The starting design was a 120-residue nanobody directed against Ata19, a protein from Actinomycetes; the target sequence may represent a single domain.

Target: MTATDDTRRDHVIELVKKALADRPHIADPDSLTADTPLGAAGVDSLDLIVIFSYFEKHWAIPFDDDVLDPGLFDTFGSLAATLLAQADAHGRELV

Starting design: QVQLQESGGGLVQAGGSLRLSCAASGRISSDMVLAWFRQTPGKEREFVAAIDLRDGGTLYADSVKGRLTISRGNAKNTVSLQMNVLKPDDTAVYYCAALQLPGGELDVYWGQGTQVTVSS

Modelled complex:
């Protein structure tokens, strides 16, 4: 069976945690969930560039207008949904 | 709105240096990051370097580490990109960008771009 959107989104959240693994000011990545607000974890604009650069490097998700011309990034869940939508739009499989 | 003005582009021989500048004005939030991106014809825009104006934290693309340096400029809300040991592959339009994340909403502003051409 195909994965649900929640399952795919949760996988992308784990990839975001990997992207942030070396950022020392981010709250314990193991405690972060889809409902965690980005601000509560200490995520800022530079951290977003770190995340987007990680996805560009590993899955060729470009820094295009859809990534950098925002929807609202309230939580790790909403950020992950945006990344998943960009992967789908560009035919990338986030493994 | 944030207005961005780039300067310092031009033609330079391989091995040479250029310094790009970008000045931000308008509605500046305290969490603003200034960044450089570059684009060659037919390719996607590529991240080059970023600096967080609050604490001076920097980030570089692997392809430019050690040759390009981002730093605060002399004027408020200004950044410079010092470009050393330039290669023909560095030829691109260089864009300054401002990124702000007030209240969880990403605001991105772009400059008009400045051409850098590195001849062999």
């Amino acid at each position: 069976m195909t994965a649900t959107d929640d399952t795919r989104r949760d996988h992308v959240i784990e990839l975001v945690k990997k992207a942030l693994a070396d950022r020392p000011h981010i709250a314990d990545p193991d405690s972060l969930t889809a409902d965690t607000p980005l601000g509560a974890a200490g995520v800022d604009s530079l951290d977003l560039i770190v995340i987007f650069s990680y996805f560009e490097k590993h899955w060729a998700i470009p820094f295009d207008d859809d990534v950098l011309d925002p929807g609202l990034f309230d939580t790790f869940g909403s950020l992950a949904a945006t990344l998943l939508a960009q992967a789908d739009a560009h035919g990338r499989e986030l493994v | 709105q944030v207005q961005l003005q780039e300067s310092g582009g031009g033609l330079v021989q391989a091995g040479g240096s250029l310094r790009l500048s970008c000045a931000a004005s308008g509605r500046i939030s305290s969490d603003m990051v200034l960044a450089w991106f570059r684009q060659t014809p037919g390719k996607e825009r590529e991240f080059v370097a970023a600096i967080d104006l609050r604490d001076g934290g920097t980030l570089y693309a692997d392809s430019v580490k050690g040759r390009l340096t981002i730093s605060r400029g002399n004027a408020k809300n200004t950044v410079s990109l010092q470009m050393n040991v330039l290669k023909p592959d560095d030829t691109a339009v260089y864009y300054c960008a401002a990124l702000q994340l007030p209240g969880g909403e990403l605001d991105v502003y772009w400059g008009q771009g400045t051409q850098v051409t590195v001849s062999s």

Residues are numbered sequentially along each chain, not by an antibody scheme. The binder's CDR1, CDR2 and CDR3 surrounded target residues D44 to V50, with CDR3 also reaching L68 and F73. The framework contributed as well: binder F37, F47 and W110 packed against a hydrophobic surface formed by target I49, F63 and L68. Binder R45, R54 and D62 formed salt bridges with target D65, D44 and K57, respectively.

All structures and changes in binding were computed, and none was confirmed experimentally. Each round modified the best design so far, termed the baseline.

## Round 1: D31E

Binder D31, in CDR1, lay at the edge of contact with target S45 and was replaced by glutamate. The predicted interface was worse than that of the baseline, which was retained. The variant could not be placed confidently on the target. Because the charge was unchanged, the extra side-chain length may have been the difficulty.

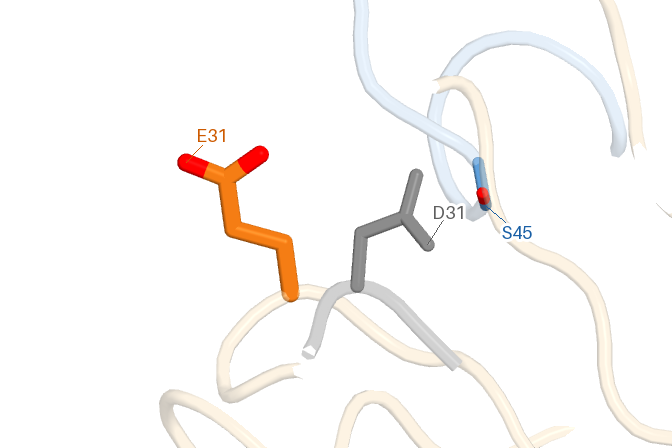
D31E and target S45, with the old side chain in gray, the new one in orange and target residues in blue, as in all close-ups. Throughout, dashed lines are the polar contacts of just the one model drawn; only those that persist from model to model count as bonds in the text.

## Round 2: L106Y

Binder L106, in CDR3, packed against target L68 and F73. Carrying L106Y, the binder was predicted to interact more weakly than the baseline, and the substitution was dropped. No reliable binding mode emerged. A rigid ring with a polar hydroxyl may fit this hydrophobic site less well than leucine.

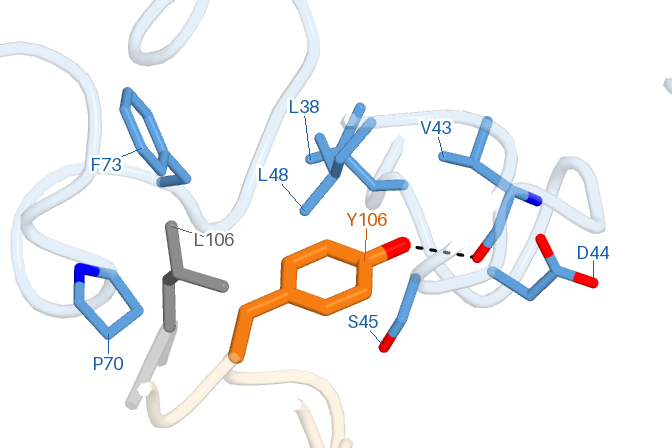
L106Y with target L38, V43, D44, S45, L48, P70 and F73.

## Round 3: L99E and V108F

In CDR3, binder L99 packed against target I49 and hydrogen-bonded to S45 through the backbone, while binder V108 contacted target L68. When L99E and V108F were introduced, predicted binding was greatly weakened, and neither was kept. The complex could not be modelled with confidence. Burying a carboxylate beside I49 would be costly, although crowding by the phenylalanine could also have contributed.

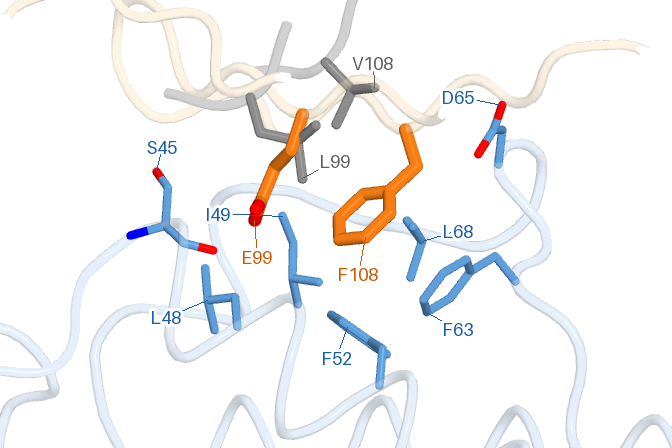
L99E and V108F with target S45, L48, I49, F52, F63, D65 and L68.

## Round 4: L99F and L106D

These substitutions replaced the CDR3 leucines that contacted target S45 and I49 (binder L99) and target L68 and F73 (binder L106). The variant's computed affinity was far lower than the baseline's, and it was discarded. Its orientation on the target was uncertain. Aspartate is a poor chemical match for L68 and F73, but this round alone could not separate the two effects.

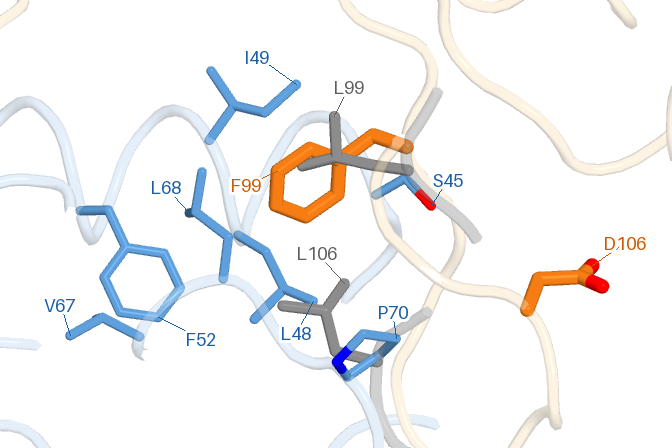
L99F and L106D with target S45, L48, I49, F52, V67, L68 and P70.

## Round 5: V33M and E105D

Binder V33, in CDR1, packed against target S45 and L46, whereas binder E105, in CDR3, had no consistent contact. The modelled interface with V33M and E105D was much worse, so the baseline stood. No dependable pose was obtained. Methionine may have been too long for the space against the target helix, though an effect of E105D on the loop was not excluded.

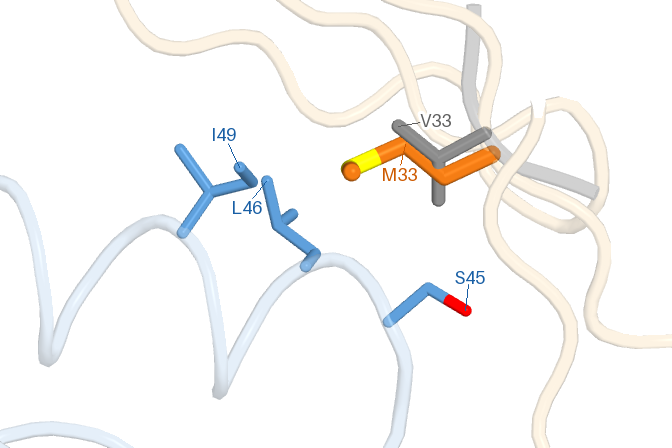
V33M with target S45, L46 and I49.

## Round 6: V33W and G104Q

Binder V33 rested on target S45 and L46, and binder G104, in CDR3, grazed target F73 and D74. With V33W and G104Q, the predicted interaction was far weaker than the baseline's, and both were set aside. The binder's placement was again unresolved. Tryptophan may have crowded the helix, or losing glycine may have restricted the CDR3 backbone.

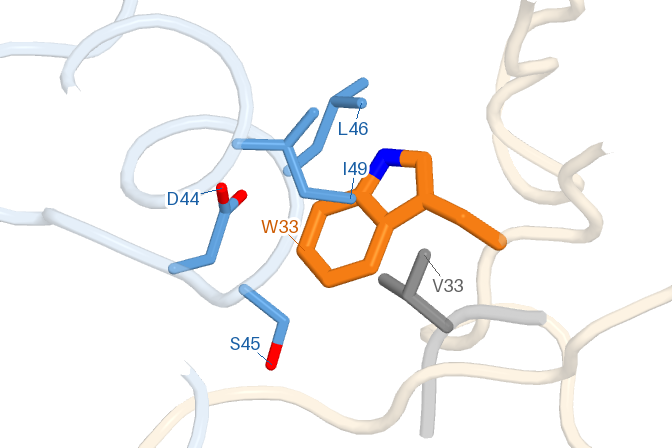
V33W with target D44, S45, L46 and I49.

## Round 7: G57E

Binder G57, in CDR2, made only marginal contact with target L46. Introducing G57E improved predicted binding, and the variant became the baseline. The glutamate formed a salt bridge with target R23 and packed against L46. The gain probably came from placing a side chain where there had been none, with its methylenes against the leucine and its charge beside a complementary one.

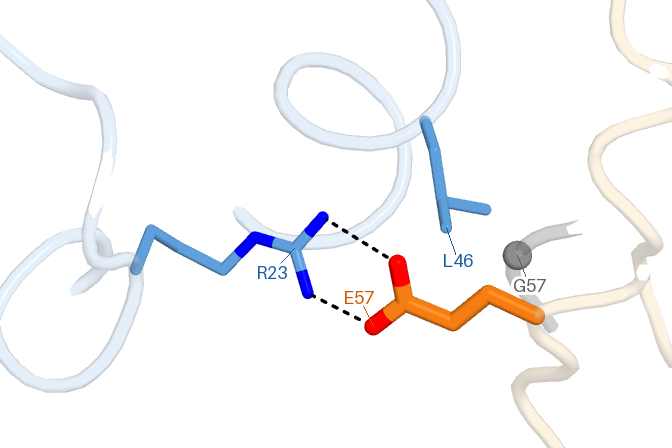
G57E with target R23 and L46.

## Round 8: L99F

Binder L99, which contacted target I49 and shared a backbone hydrogen bond with S45, was changed to phenylalanine alone. The variant's expected affinity was higher than the baseline's, and L99F was carried forward. F99 kept both contacts and also reached target L68, apparently covering more of the hydrophobic surface. This pointed to L106D as the liability in round 4, although that variant also lacked G57E.

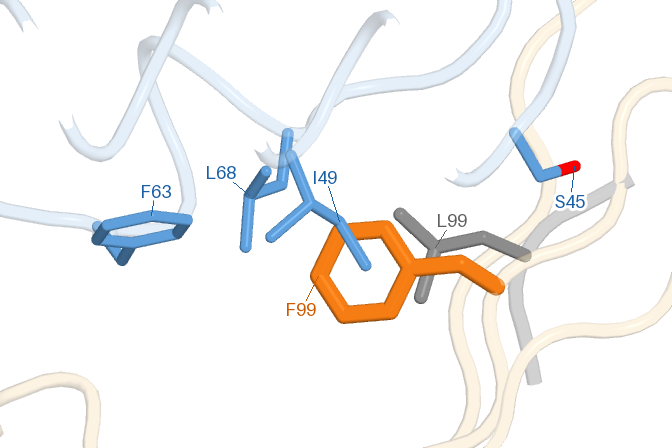
L99F with target S45, I49, F63 and L68.

## Round 9: D31L and R54M

In the current baseline, binder D31 hydrogen-bonded to target S45, including through the backbone, and binder R54, in CDR2, formed a salt bridge with target D44. The predicted interface for D31L with R54M was far worse, and the pair was rejected. No trustworthy complex was produced. Both substitutions put nonpolar side chains opposite polar partners, and either could have been responsible.

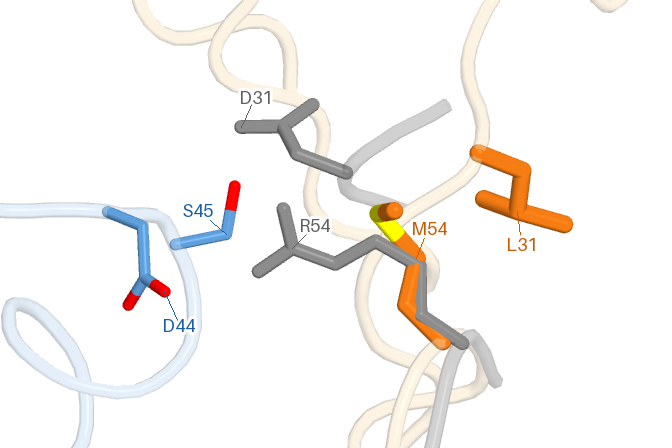
D31L and R54M with target D44 and S45, the variant superposed on the earlier design's pose.

## Round 10: L101V and L106M

Binder L101, in CDR3, packed against target D44 and L48 and made a backbone hydrogen bond to S45; binder L106 contacted target L48, L68 and F73. Carrying L101V and L106M, the binder formed a weaker predicted interaction, and the baseline was kept.

M106 preserved the leucine's contacts and added target F52. V101 kept its hydrogen bond but packed only against S45, and binder F99 lost its own bond to that serine. Shortening residue 101 seemed the likelier cause, though it was not tested alone.

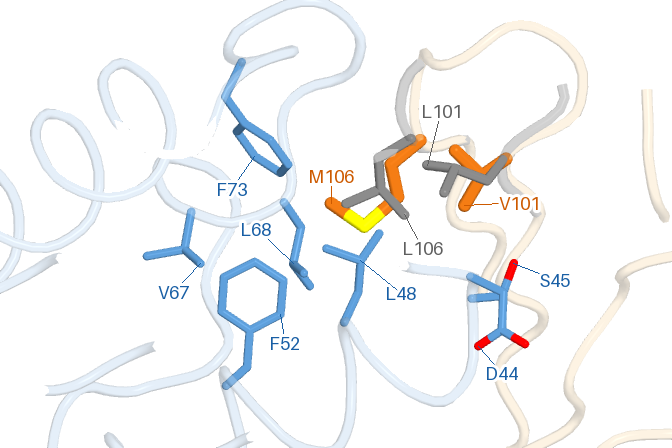
L101V and L106M with target D44, S45, L48, F52, V67, L68 and F73.

## Round 11: D31E and L106D

Binder D31 was hydrogen-bonded to target S45, and binder L106 lay against target L48, L68 and F73. When D31E and L106D were combined, modelled binding was severely weakened, and neither was adopted.

E31 had no stable contact, and D106 only brushed target P70. The interface shifted: binder F37, F99 and L101 gained packing on target L68, S45 and P70, respectively, while binder V33 lost target I49 and binder F47 lost target S53 and E56. Both substitutions probably contributed, consistent with rounds 1 and 4.

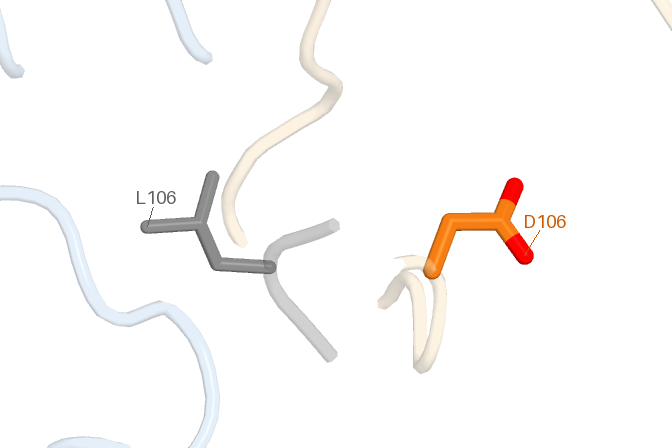
L106D, with the old binder superposed on the new pose and no target residue near enough to be drawn.

## Round 12: D52S and E57D

In CDR2, binder D52 sat near the like-charged target D44, while binder E57 engaged target R23 and L46. The computed affinity with D52S and E57D was lower, so the baseline was unchanged. S52 lightly touched L46, and D57 retained both the salt bridge and the packing. The contacts did not explain the loss, since an apparent repulsion had been removed.

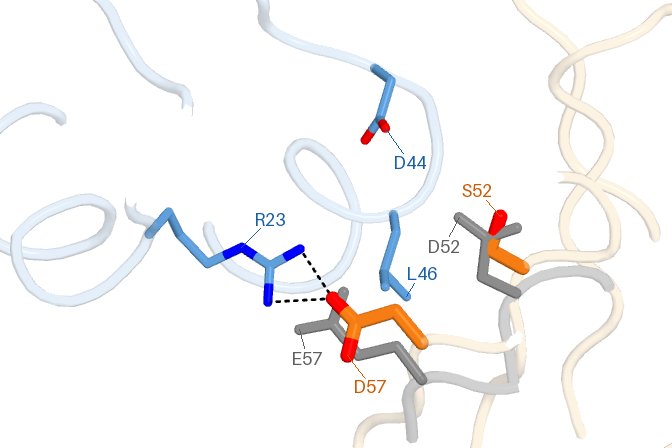
D52S and E57D with target R23, D44 and L46.

## Round 13: D31Y

Binder D31, the hydrogen-bonding partner of target S45, was replaced by tyrosine. The predicted interface was much poorer than the baseline's, and the variant was dropped. Y31 made little contact with S45. As in round 11, binder V33 lost target I49, and binder F47 lost its packing on target S53 and its backbone hydrogen bond to E56. The bulky ring may have displaced the binder as a whole.

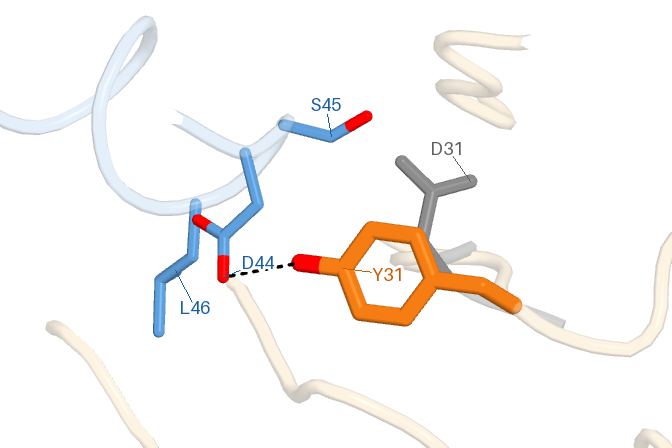
D31Y with target D44, S45 and L46.

## Round 14: D31S

The same aspartate, bonded to target S45, was next changed to serine. With D31S, the predicted interaction roughly matched that of the baseline, which was retained. S31 only grazed S45, and binder L101 lost its backbone hydrogen bond to that residue. Taken with the glutamate and tyrosine results, this suggested that small size mattered more at position 31 than charge or hydrogen bonding.

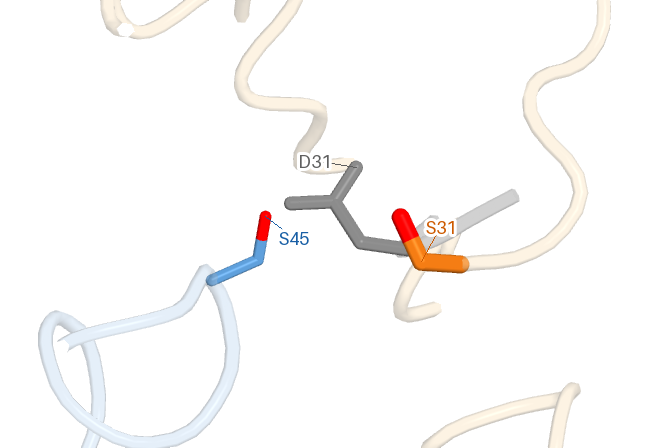
D31S with target S45.

## Round 15: V33A

Binder V33 packed against target S45, L46 and I49 in the baseline. Introducing V33A left predicted binding essentially unchanged, and it was not adopted in this round. A33 contacted only S45, but binder D52 gained packing against target L46, possibly compensating for the smaller side chain.

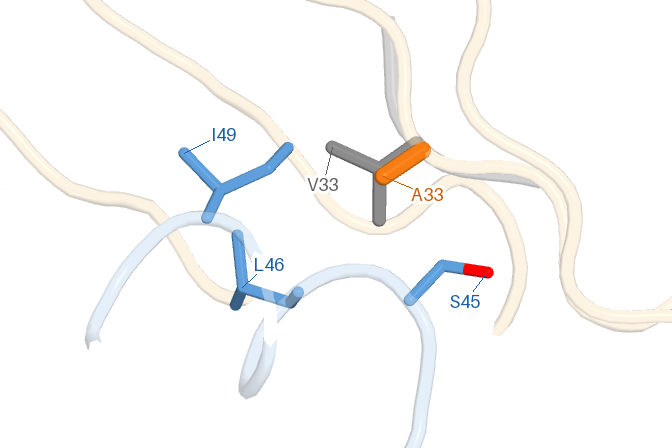
V33A with target S45, L46 and I49.

## Round 16: V33A and L101F

V33A, at the position facing target S45, L46 and I49, was paired with replacement of binder L101, which contacted target D44, S45 and L48. The variant's expected affinity was higher, and it became the baseline.

F101 kept the backbone hydrogen bond to S45 and packed against target L38, V43, D44, S45, L48 and F73. A33 touched S45 and L46, and binder D52 also contacted L46, while binder D31 lost one hydrogen bond to S45. Because V33A alone had been neutral, the gain probably arose from the ring filling a largely hydrophobic pocket, perhaps helped by the smaller alanine.

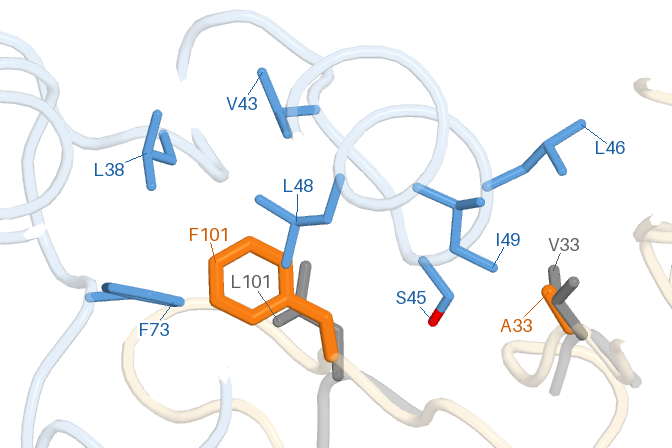
V33A and L101F with target L38, V43, S45, L46, L48, I49 and F73.

## Round 17: P102R and E105V

In CDR3, binder P102 had no persistent target contact, and binder E105 barely reached target G71. The modelled interface with P102R and E105V was better than the baseline's, and both were kept.

V105 packed against target L72, whereas R102 made no lasting contact. Binder E44 also no longer lay close to the like-charged target D64. The added hydrophobic contact may have helped, as may a more positive loop facing an acidic target, but neither substitution was tested alone.

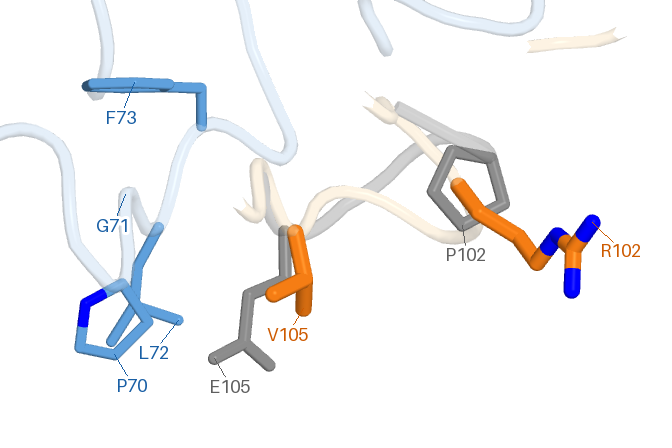
P102R and E105V with target P70, G71, L72 and F73.

## Final design and target preferences

The best design overall carried V33A, G57E, L99F, L101F, P102R and E105V. Its interface was modelled with confidence, and its predicted binding was far better than that of the starting design.

Final design: QVQLQESGGGLVQAGGSLRLSCAASGRISSDMALAWFRQTPGKEREFVAAIDLRDGETLYADSVKGRLTISRGNAKNTVSLQMNVLKPDDTAVYYCAAFQFRGGVLDVYWGQGTQVTVSS

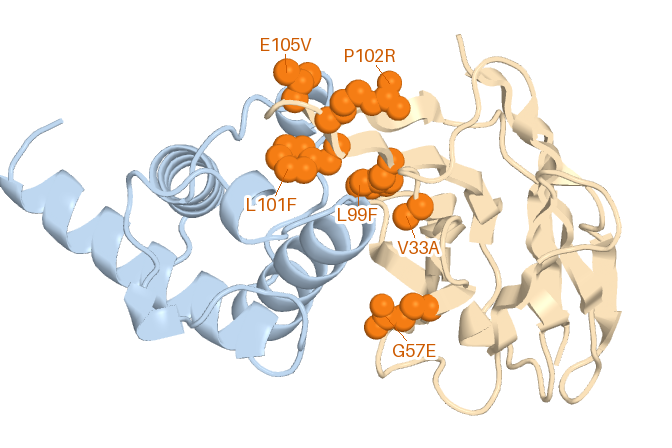
The final complex, with the target in pale blue, the binder in pale orange and side chains differing from the start as orange spheres.

The predictions favored a hydrophobic CDR3 covering the surface around target L48, I49, L68 and F73. Phenylalanine was preferred to leucine at binder position 99 and apparently at 101, with both residues also making backbone hydrogen bonds to target S45. Leucine suited position 106, and valine at 105 extended the packing to target L72. Binder G104 and L106 added backbone hydrogen bonds to target F73 and G71, respectively.

Around this core, the models favored glutamate at binder position 57, opposite target R23 and L46, and small residues in CDR1: aspartate or serine at 31, and alanine or valine at 33. Untested framework contacts persisted, including binder F37 and F47 against target F63, and salt bridges from binder R45 and D62 to target D65 and K57.

The predictions argued against larger side chains at binder position 31 and tyrosine at 106. On the weaker evidence of paired substitutions, they also disfavored bulk at 33, acidic residues at 99 or 106, and a shorter side chain at 101.